Engineer: An arginine on one strand of our target, a DUF4286 domain-containing protein from Bacteroidota, meets a 93-residue minibinder through both its backbone and its side chain.

The target sequence is: MILYNVTVNVDKDAETEWLNWMRETHIPDVLATGMFLENKLYRILHDSEDGSINYSVQYFAENMDKLNEYMQVHSKKLQQDVQIKFQDRVVSFRTLLQAVE

The starting binder is: ERRVRGSGEMDLPDGDEGATFVLRYTVTIEDDGTQRIVAVLTAPRRTVRVRGYARPGGPIVIEDANFPPRHAAYYRRTVRLMQVRAFQLAAMQ

The two are predicted to dock like this:
């Protein structure tokens, strides 16, 4: 199982809008691609000095083939959706993790 | 003196083209609990090097970086976010 983790920093005045949009639109759109089994959303417990808030948005893919298909076919449009709506009010950092048996 | 390595990706600030930096970093945890990070961000024609730290209970600091002059605020904000995540993961180990 592969964890596609997106760490997000969102401006304080955009946080409620971003959370609502994530829950109601963006996460459902990502899951509707069929490339991920589930999502989890966490607030990162680290206080930013400027009042901005950090989140961990986690998507779980069954294997690398599913993740590669997401990255090749779907990712660009879905990232553009974020950029169009939030512009510079949101920045992100992405990591790939694999469960260790 | 424990070391934790990691990697990730971030978008270039001109990112209409979908280009990314690949990031590799090492966090060193000092005996007093201070975490130090060295990171290299690589894209086809750009290399950015970052050093930073956080003392226990203290703020996350970018100590030294050769950010491109254009879009310096974007780099600083995104690298700060990388440090938040990297230090959090290192503390869990």
């Amino acid at each position: 199982m592969i964890l596609y983790n997106v760490t997000v920093n969102v401006d304080k005045d955009a946080e409620t809008e971003w959370l609502n949009w994530m829950r109601e639109t963006h996460i459902p759109d990502v899951l509707a691609t069929g490339m991920f089994l589930e999502n989890k959303l966490y607030r990162i417990l680290h206080d930013s000095e400027d009042g901005s808030i950090n989140y961990s948005v986690q998507y779980f893919a069954e294997n690398m083939d599913k993740l590669n298909e997401y990255m090749q076919v779907h990712s660009k449009k879905l990232q553009q959706d974020v950029q169009i709506k939030f512009q510079d009010r949101v920045v992100s950092f992405r990591t790939l993790l694999q469960a260790v048996e | 003196e424990r070391r934790v390595r990691g990697s990730g990706e971030m978008d270039l600030p001109d990112g209409d083209e979908g280009a990314t930096f690949v990031l590799r970093y090492t966090v060193t945890i000092e005996d007093d609990g201070t975490q130090r990070i060295v990171a290299v961000l690589t894209a086809p024609r750009r290399t950015v090097r970052v050093r930073g730290y956080a003392r226990p209970g203290g703020p996350i600091v970018i100590e030294d970086a050769n950010f491109p002059p254009r879009h310096a605020a974007y780099y600083r904000r995104t690298v700060r976010l990388m440090q938040v995540r990297a230090f959090q993961l290192a503390a869990m180990q």

How are substitutions judged?

Analyst: All structures and changes in binding come from computational predictions, with nothing measured at the bench. Each design is compared with the baseline, the best design up to that point.

Engineer: What does G18M do, on the binder's second strand?

Analyst: It ranks better and becomes the baseline. Gly18 has no consistent contact with the target, whereas Met18 rests against Gln83 on a target helix. The long, flexible side chain probably helps by covering surface that glycine cannot reach.

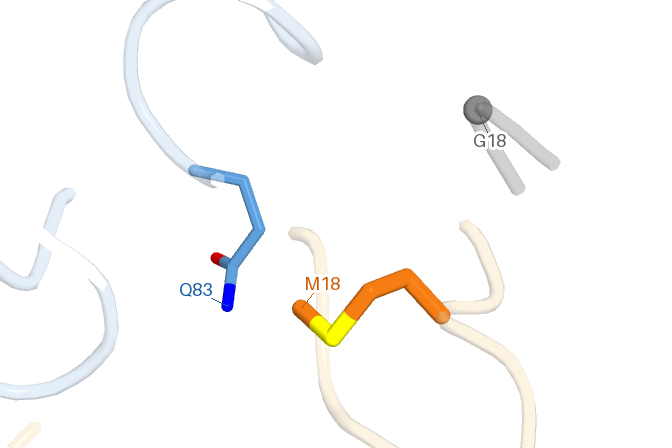
G18M beside target Gln83, with the old binder overlaid on the new pose, the old residue in gray, the new in orange and the target's in blue. The close-ups each come from a single predicted structure, whose polar contacts are dashed; the text goes by what most predictions agree on, which may be fewer bonds.

Engineer: And V84H, in the binder's helix?

Analyst: The ranking is about the same, so valine stays. Both residues lie against the target's loop residue His46, and histidine adds a hydrogen bond to it, while binder Leu81 loses contact with target Asn54. A new hydrogen bond need not be a net gain, since polar groups give up water to form it.

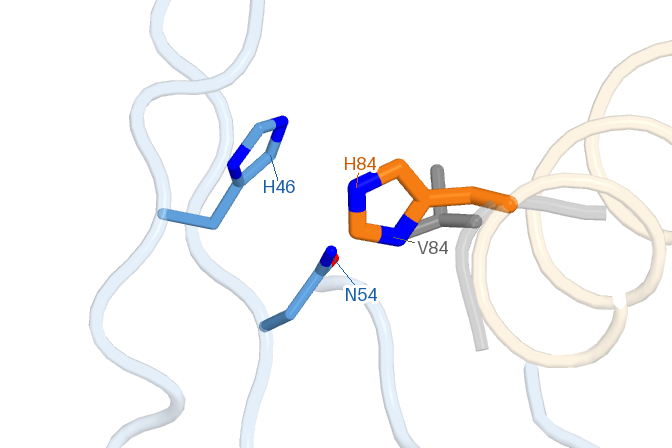
V84H with target His46 and Asn54.

Engineer: How does Y74L fare, earlier in that helix?

Analyst: It ranks roughly level with the baseline and is not kept. Tyr74 touches target Asp88 and Val91, and leucine retains only Asp88. That suggests the aromatic ring is dispensable here.

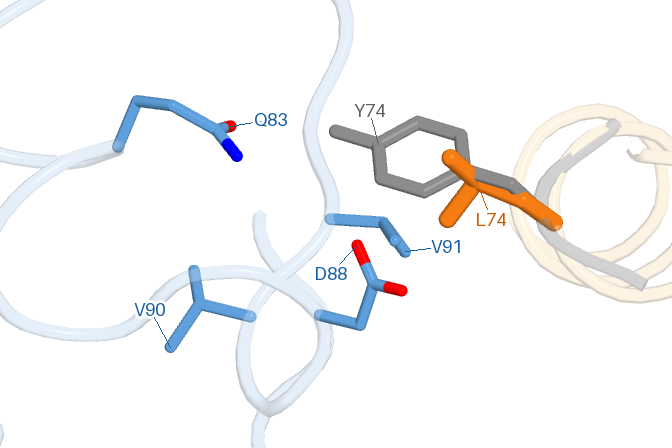
Y74L with target Gln83, Asp88, Val90 and Val91.

Engineer: What about L81K, midway along the helix?

Analyst: That design is predicted to bind far worse. Leu81 nestles against the target's strands, among Thr7, Val8, Asn9, Asn54, Val91, Ser92 and Phe93. With lysine, the binder has no reliable placement, plausibly because burying a charge there is costly.

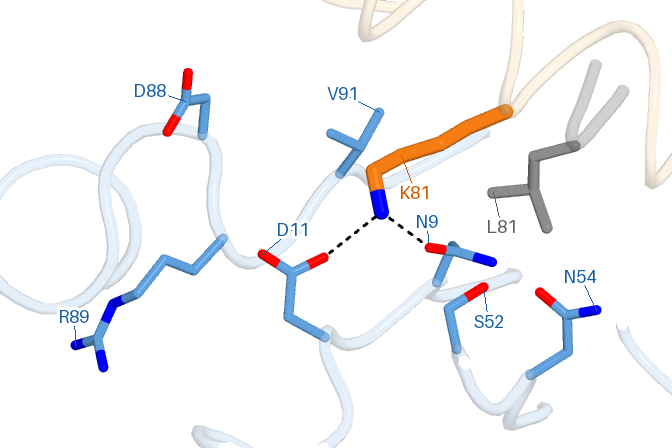
L81K with nearby target residues, including Asn9, Asn54 and Val91.

Engineer: One helical turn back, what happens with R77Y?

Analyst: It ranks far worse. Binder Arg77 hydrogen-bonds to the backbone of target Asn9, Asp88 and Arg89 and to the Asn9 side chain. It also forms a salt bridge with target Asp11 and leans on Val91. Tyrosine lacks the charge and the spread of hydrogen-bond donors, which may be why the modelled complex becomes uncertain.

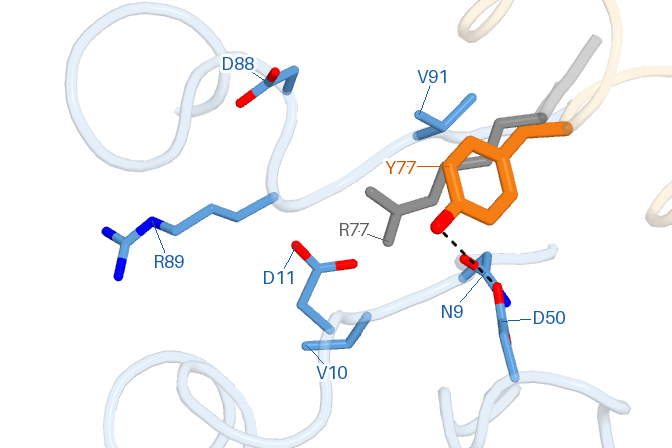
R77Y with target residues including Asn9, Asp11, Asp88 and Arg89.

Engineer: And R77A at the same position?

Analyst: This also ranks far worse. Alanine keeps the contact with target Val91 but loses the polar network. The binder shifts: its Phe87 meets target His46, its Val84 leaves that residue, and its Leu81 leaves target Asn54. Since a small residue also does poorly, tyrosine's bulk alone is unlikely to explain the previous result.

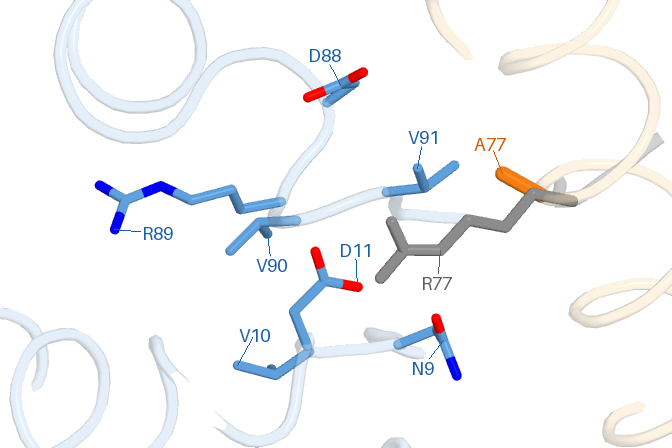
R77A with target residues including Asn9, Asp11 and Val91.

Engineer: What comes of D11W, on the binder's first strand?

Analyst: Predicted binding is far worse. The binder's Asp11 forms a salt bridge with target Arg94, and tryptophan trades this for contact with target Gln79 and Gln80. Binder Glu9 also loses its salt bridge and packing with Arg94. The new contacts apparently cannot make up for the lost charge pairing.

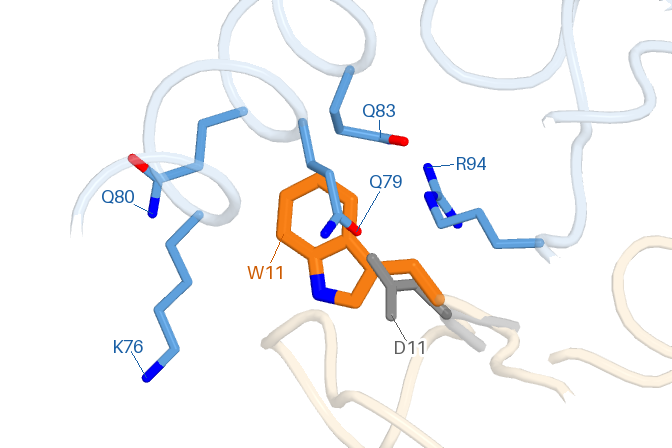
D11W with target residues including Gln79, Gln80 and Arg94.

Engineer: Back in the helix, how does L81Q compare?

Analyst: It ranks far worse. Leucine's seat on the target's strands gives way to an unreliable pose. Glutamine is uncharged and similar in size, so polarity alone may be enough to disrupt this spot.

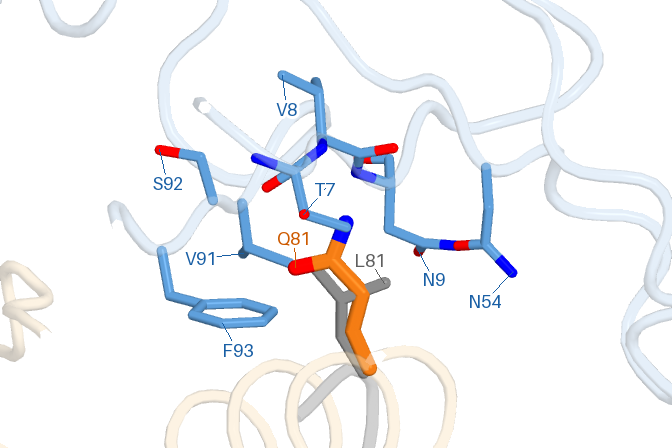
L81Q with target Thr7, Val8, Asn9, Asn54, Val91, Ser92 and Phe93.

Engineer: And L81F?

Analyst: It too is predicted to bind far worse, and no dependable arrangement replaces leucine's contacts. Phenylalanine is hydrophobic, but larger and flat. Taken with lysine and glutamine, it suggests that the site needs leucine's shape as well as its nonpolar character.

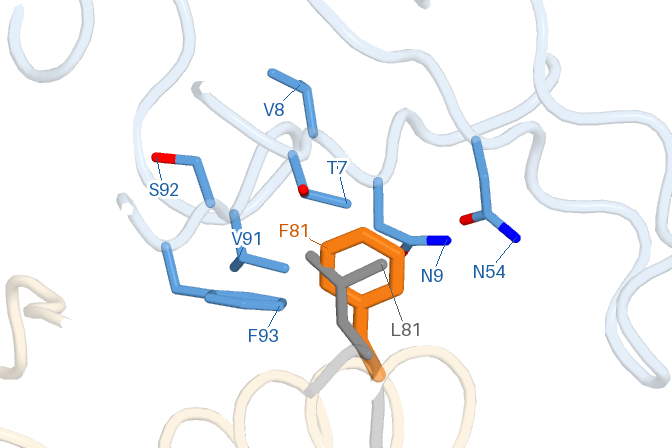
L81F with target residues including Thr7, Asn9, Val91 and Phe93.

Engineer: What does E9K do on the first strand?

Analyst: The design ranks worse. Lysine preserves Glu9's backbone hydrogen bond with target Arg94 but loses the packing and the salt bridge. The likely cost is replacing an attractive charge with a repulsive one.

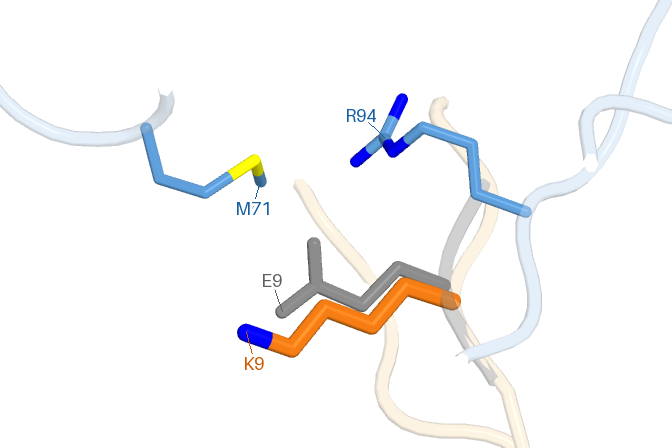
E9K with target Met71 and Arg94.

Engineer: How about R77E in the helix?

Analyst: It ranks far worse, and the binder cannot be placed with confidence. Glutamate brings a negative charge to where arginine meets target Asp11 and backbone oxygens. Like tyrosine and alanine, it cannot supply arginine's network, which is probably their shared problem.

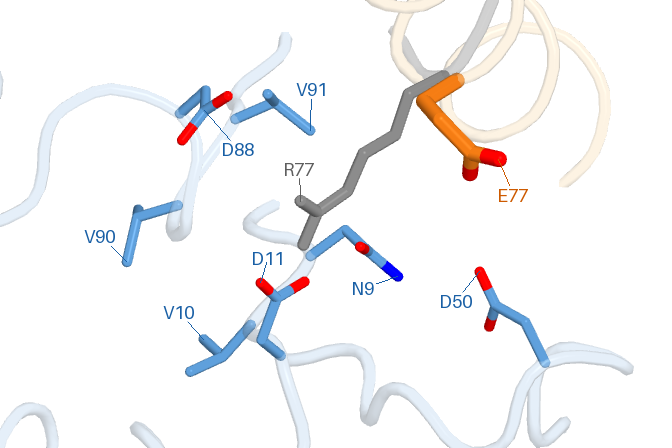
R77E with target residues including Asn9, Asp11 and Asp88.

Engineer: And T20D, on the second strand?

Analyst: The prediction is for far worse binding. Thr20 only grazes target Arg94, yet aspartate leaves the pose unresolved. That faint contact does not explain so large a drop.

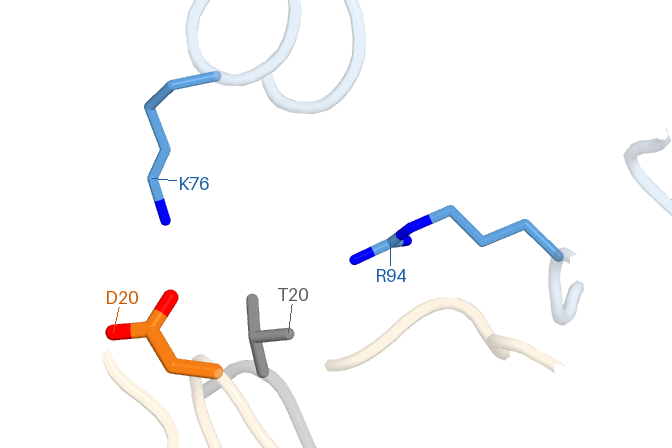
T20D overlaid on the earlier design's pose, with target Lys76 and Arg94.

Engineer: What happens with V84L in the helix?

Analyst: It ranks better, and joins G18M in the baseline. Leucine lies against target His46 as valine does, while binder Leu81 loses target Asn54. The same loss occurs with histidine, so it is unlikely to explain the gain. A longer nonpolar side chain may simply fit His46 more closely.

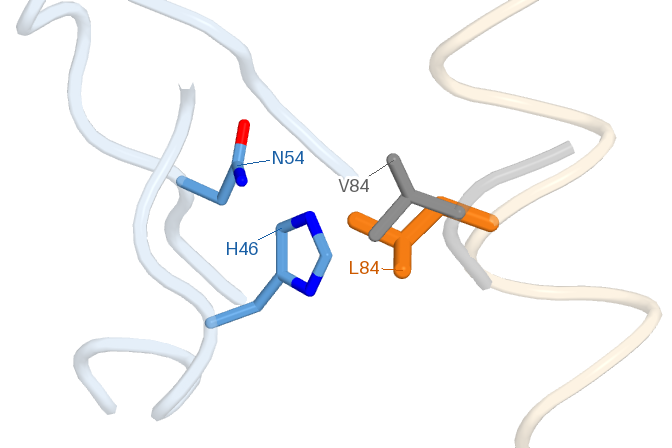
V84L with target His46 and Asn54.

Engineer: A turn further along, what about Q88Y?

Analyst: That ranks far worse. Gln88 brushes target Ile44 and His46, while tyrosine finds no lasting contact, although binder Leu84 gains target Asn54. The ring may be hard to accommodate, but the contacts leave the cause unclear.

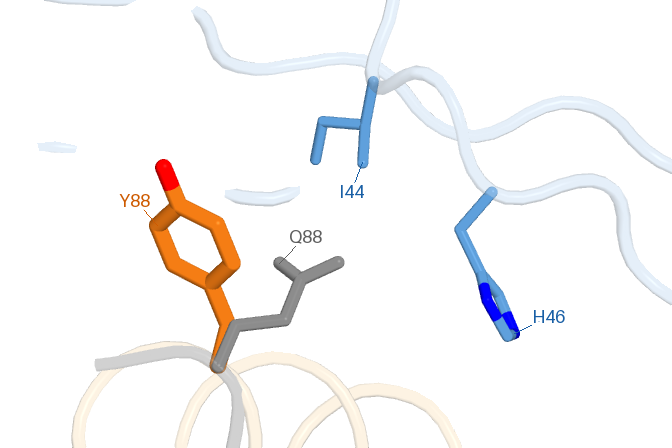
Q88Y with target Ile44 and His46.

Engineer: How does M18Q do on the second strand?

Analyst: It is predicted to bind worse, so methionine stays. Met18 sits against target Gln83, which glutamine hardly reaches. Together with glycine, this suggests that both length and a nonpolar surface matter.

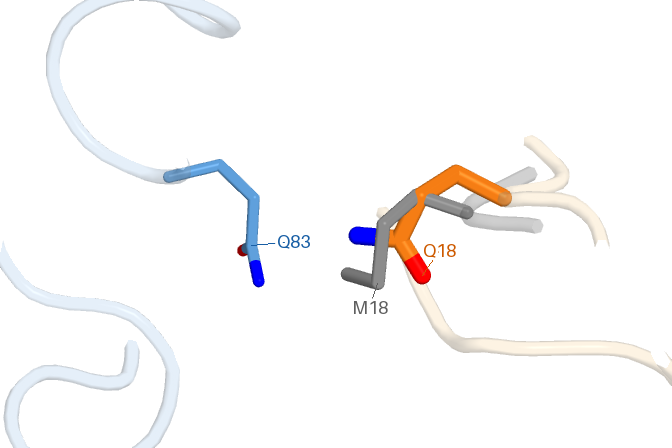
M18Q with target Gln83.

Engineer: And L23A, on the same strand?

Analyst: This design ranks better and is carried forward. In the baseline, Leu23 only skims target Phe93, whereas Ala23 settles against it. Binder Leu84 gains target Asn54, and binder Arg85 gains a hydrogen bond to target Thr95. Packing is lost between binder Glu9 and target Arg94, and between binder Leu81 and target Phe93. The smaller side chain may let the surfaces reseat more favorably.

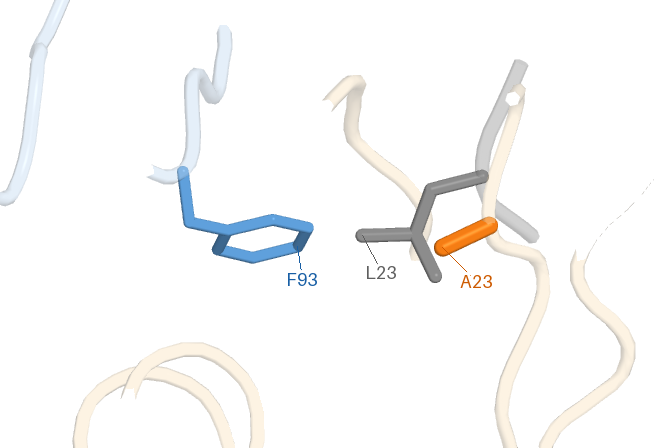
L23A with target Phe93.

Engineer: Which design is best overall?

Analyst: The one combining G18M, L23A and V84L. It ranks far better than the start, and its interface is predicted with confidence.

Its sequence is: ERRVRGSGEMDLPDGDEMATFVARYTVTIEDDGTQRIVAVLTAPRRTVRVRGYARPGGPIVIEDANFPPRHAAYYRRTVRLMQLRAFQLAAMQ

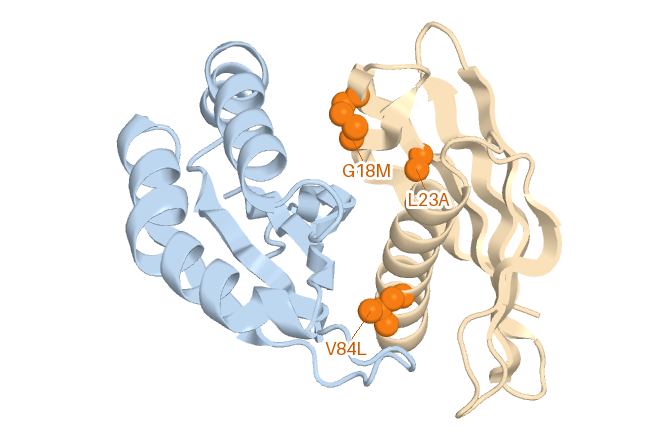
The final complex, with the target in pale blue, the binder in pale orange and the G18M, L23A and V84L side chains as orange spheres.

Engineer: What does this target want from a binder?

Analyst: The predictions favor a helix carrying Arg77, to engage target Asp11 and nearby backbone oxygens, and Leu81, to fit against the target's strands. They also favor acidic side chains at binder positions 9 and 11, paired with target Arg94.

Around those anchors, they prefer nonpolar residues of suitable size: binder Met18 against target Gln83, Leu84 against target His46, and a small Ala23 against target Phe93, which binder Met10, Met82 and Arg85 also contact. Binder position 74 accepts tyrosine or leucine.

On the binder, the predictions argue against replacing Arg77, putting a charged, polar or aromatic residue at 81, or giving up either acid facing target Arg94. They also disfavor glycine or glutamine at 18, aspartate at 20 and tyrosine at 88, even though the favored residues at those last two positions make only light contact.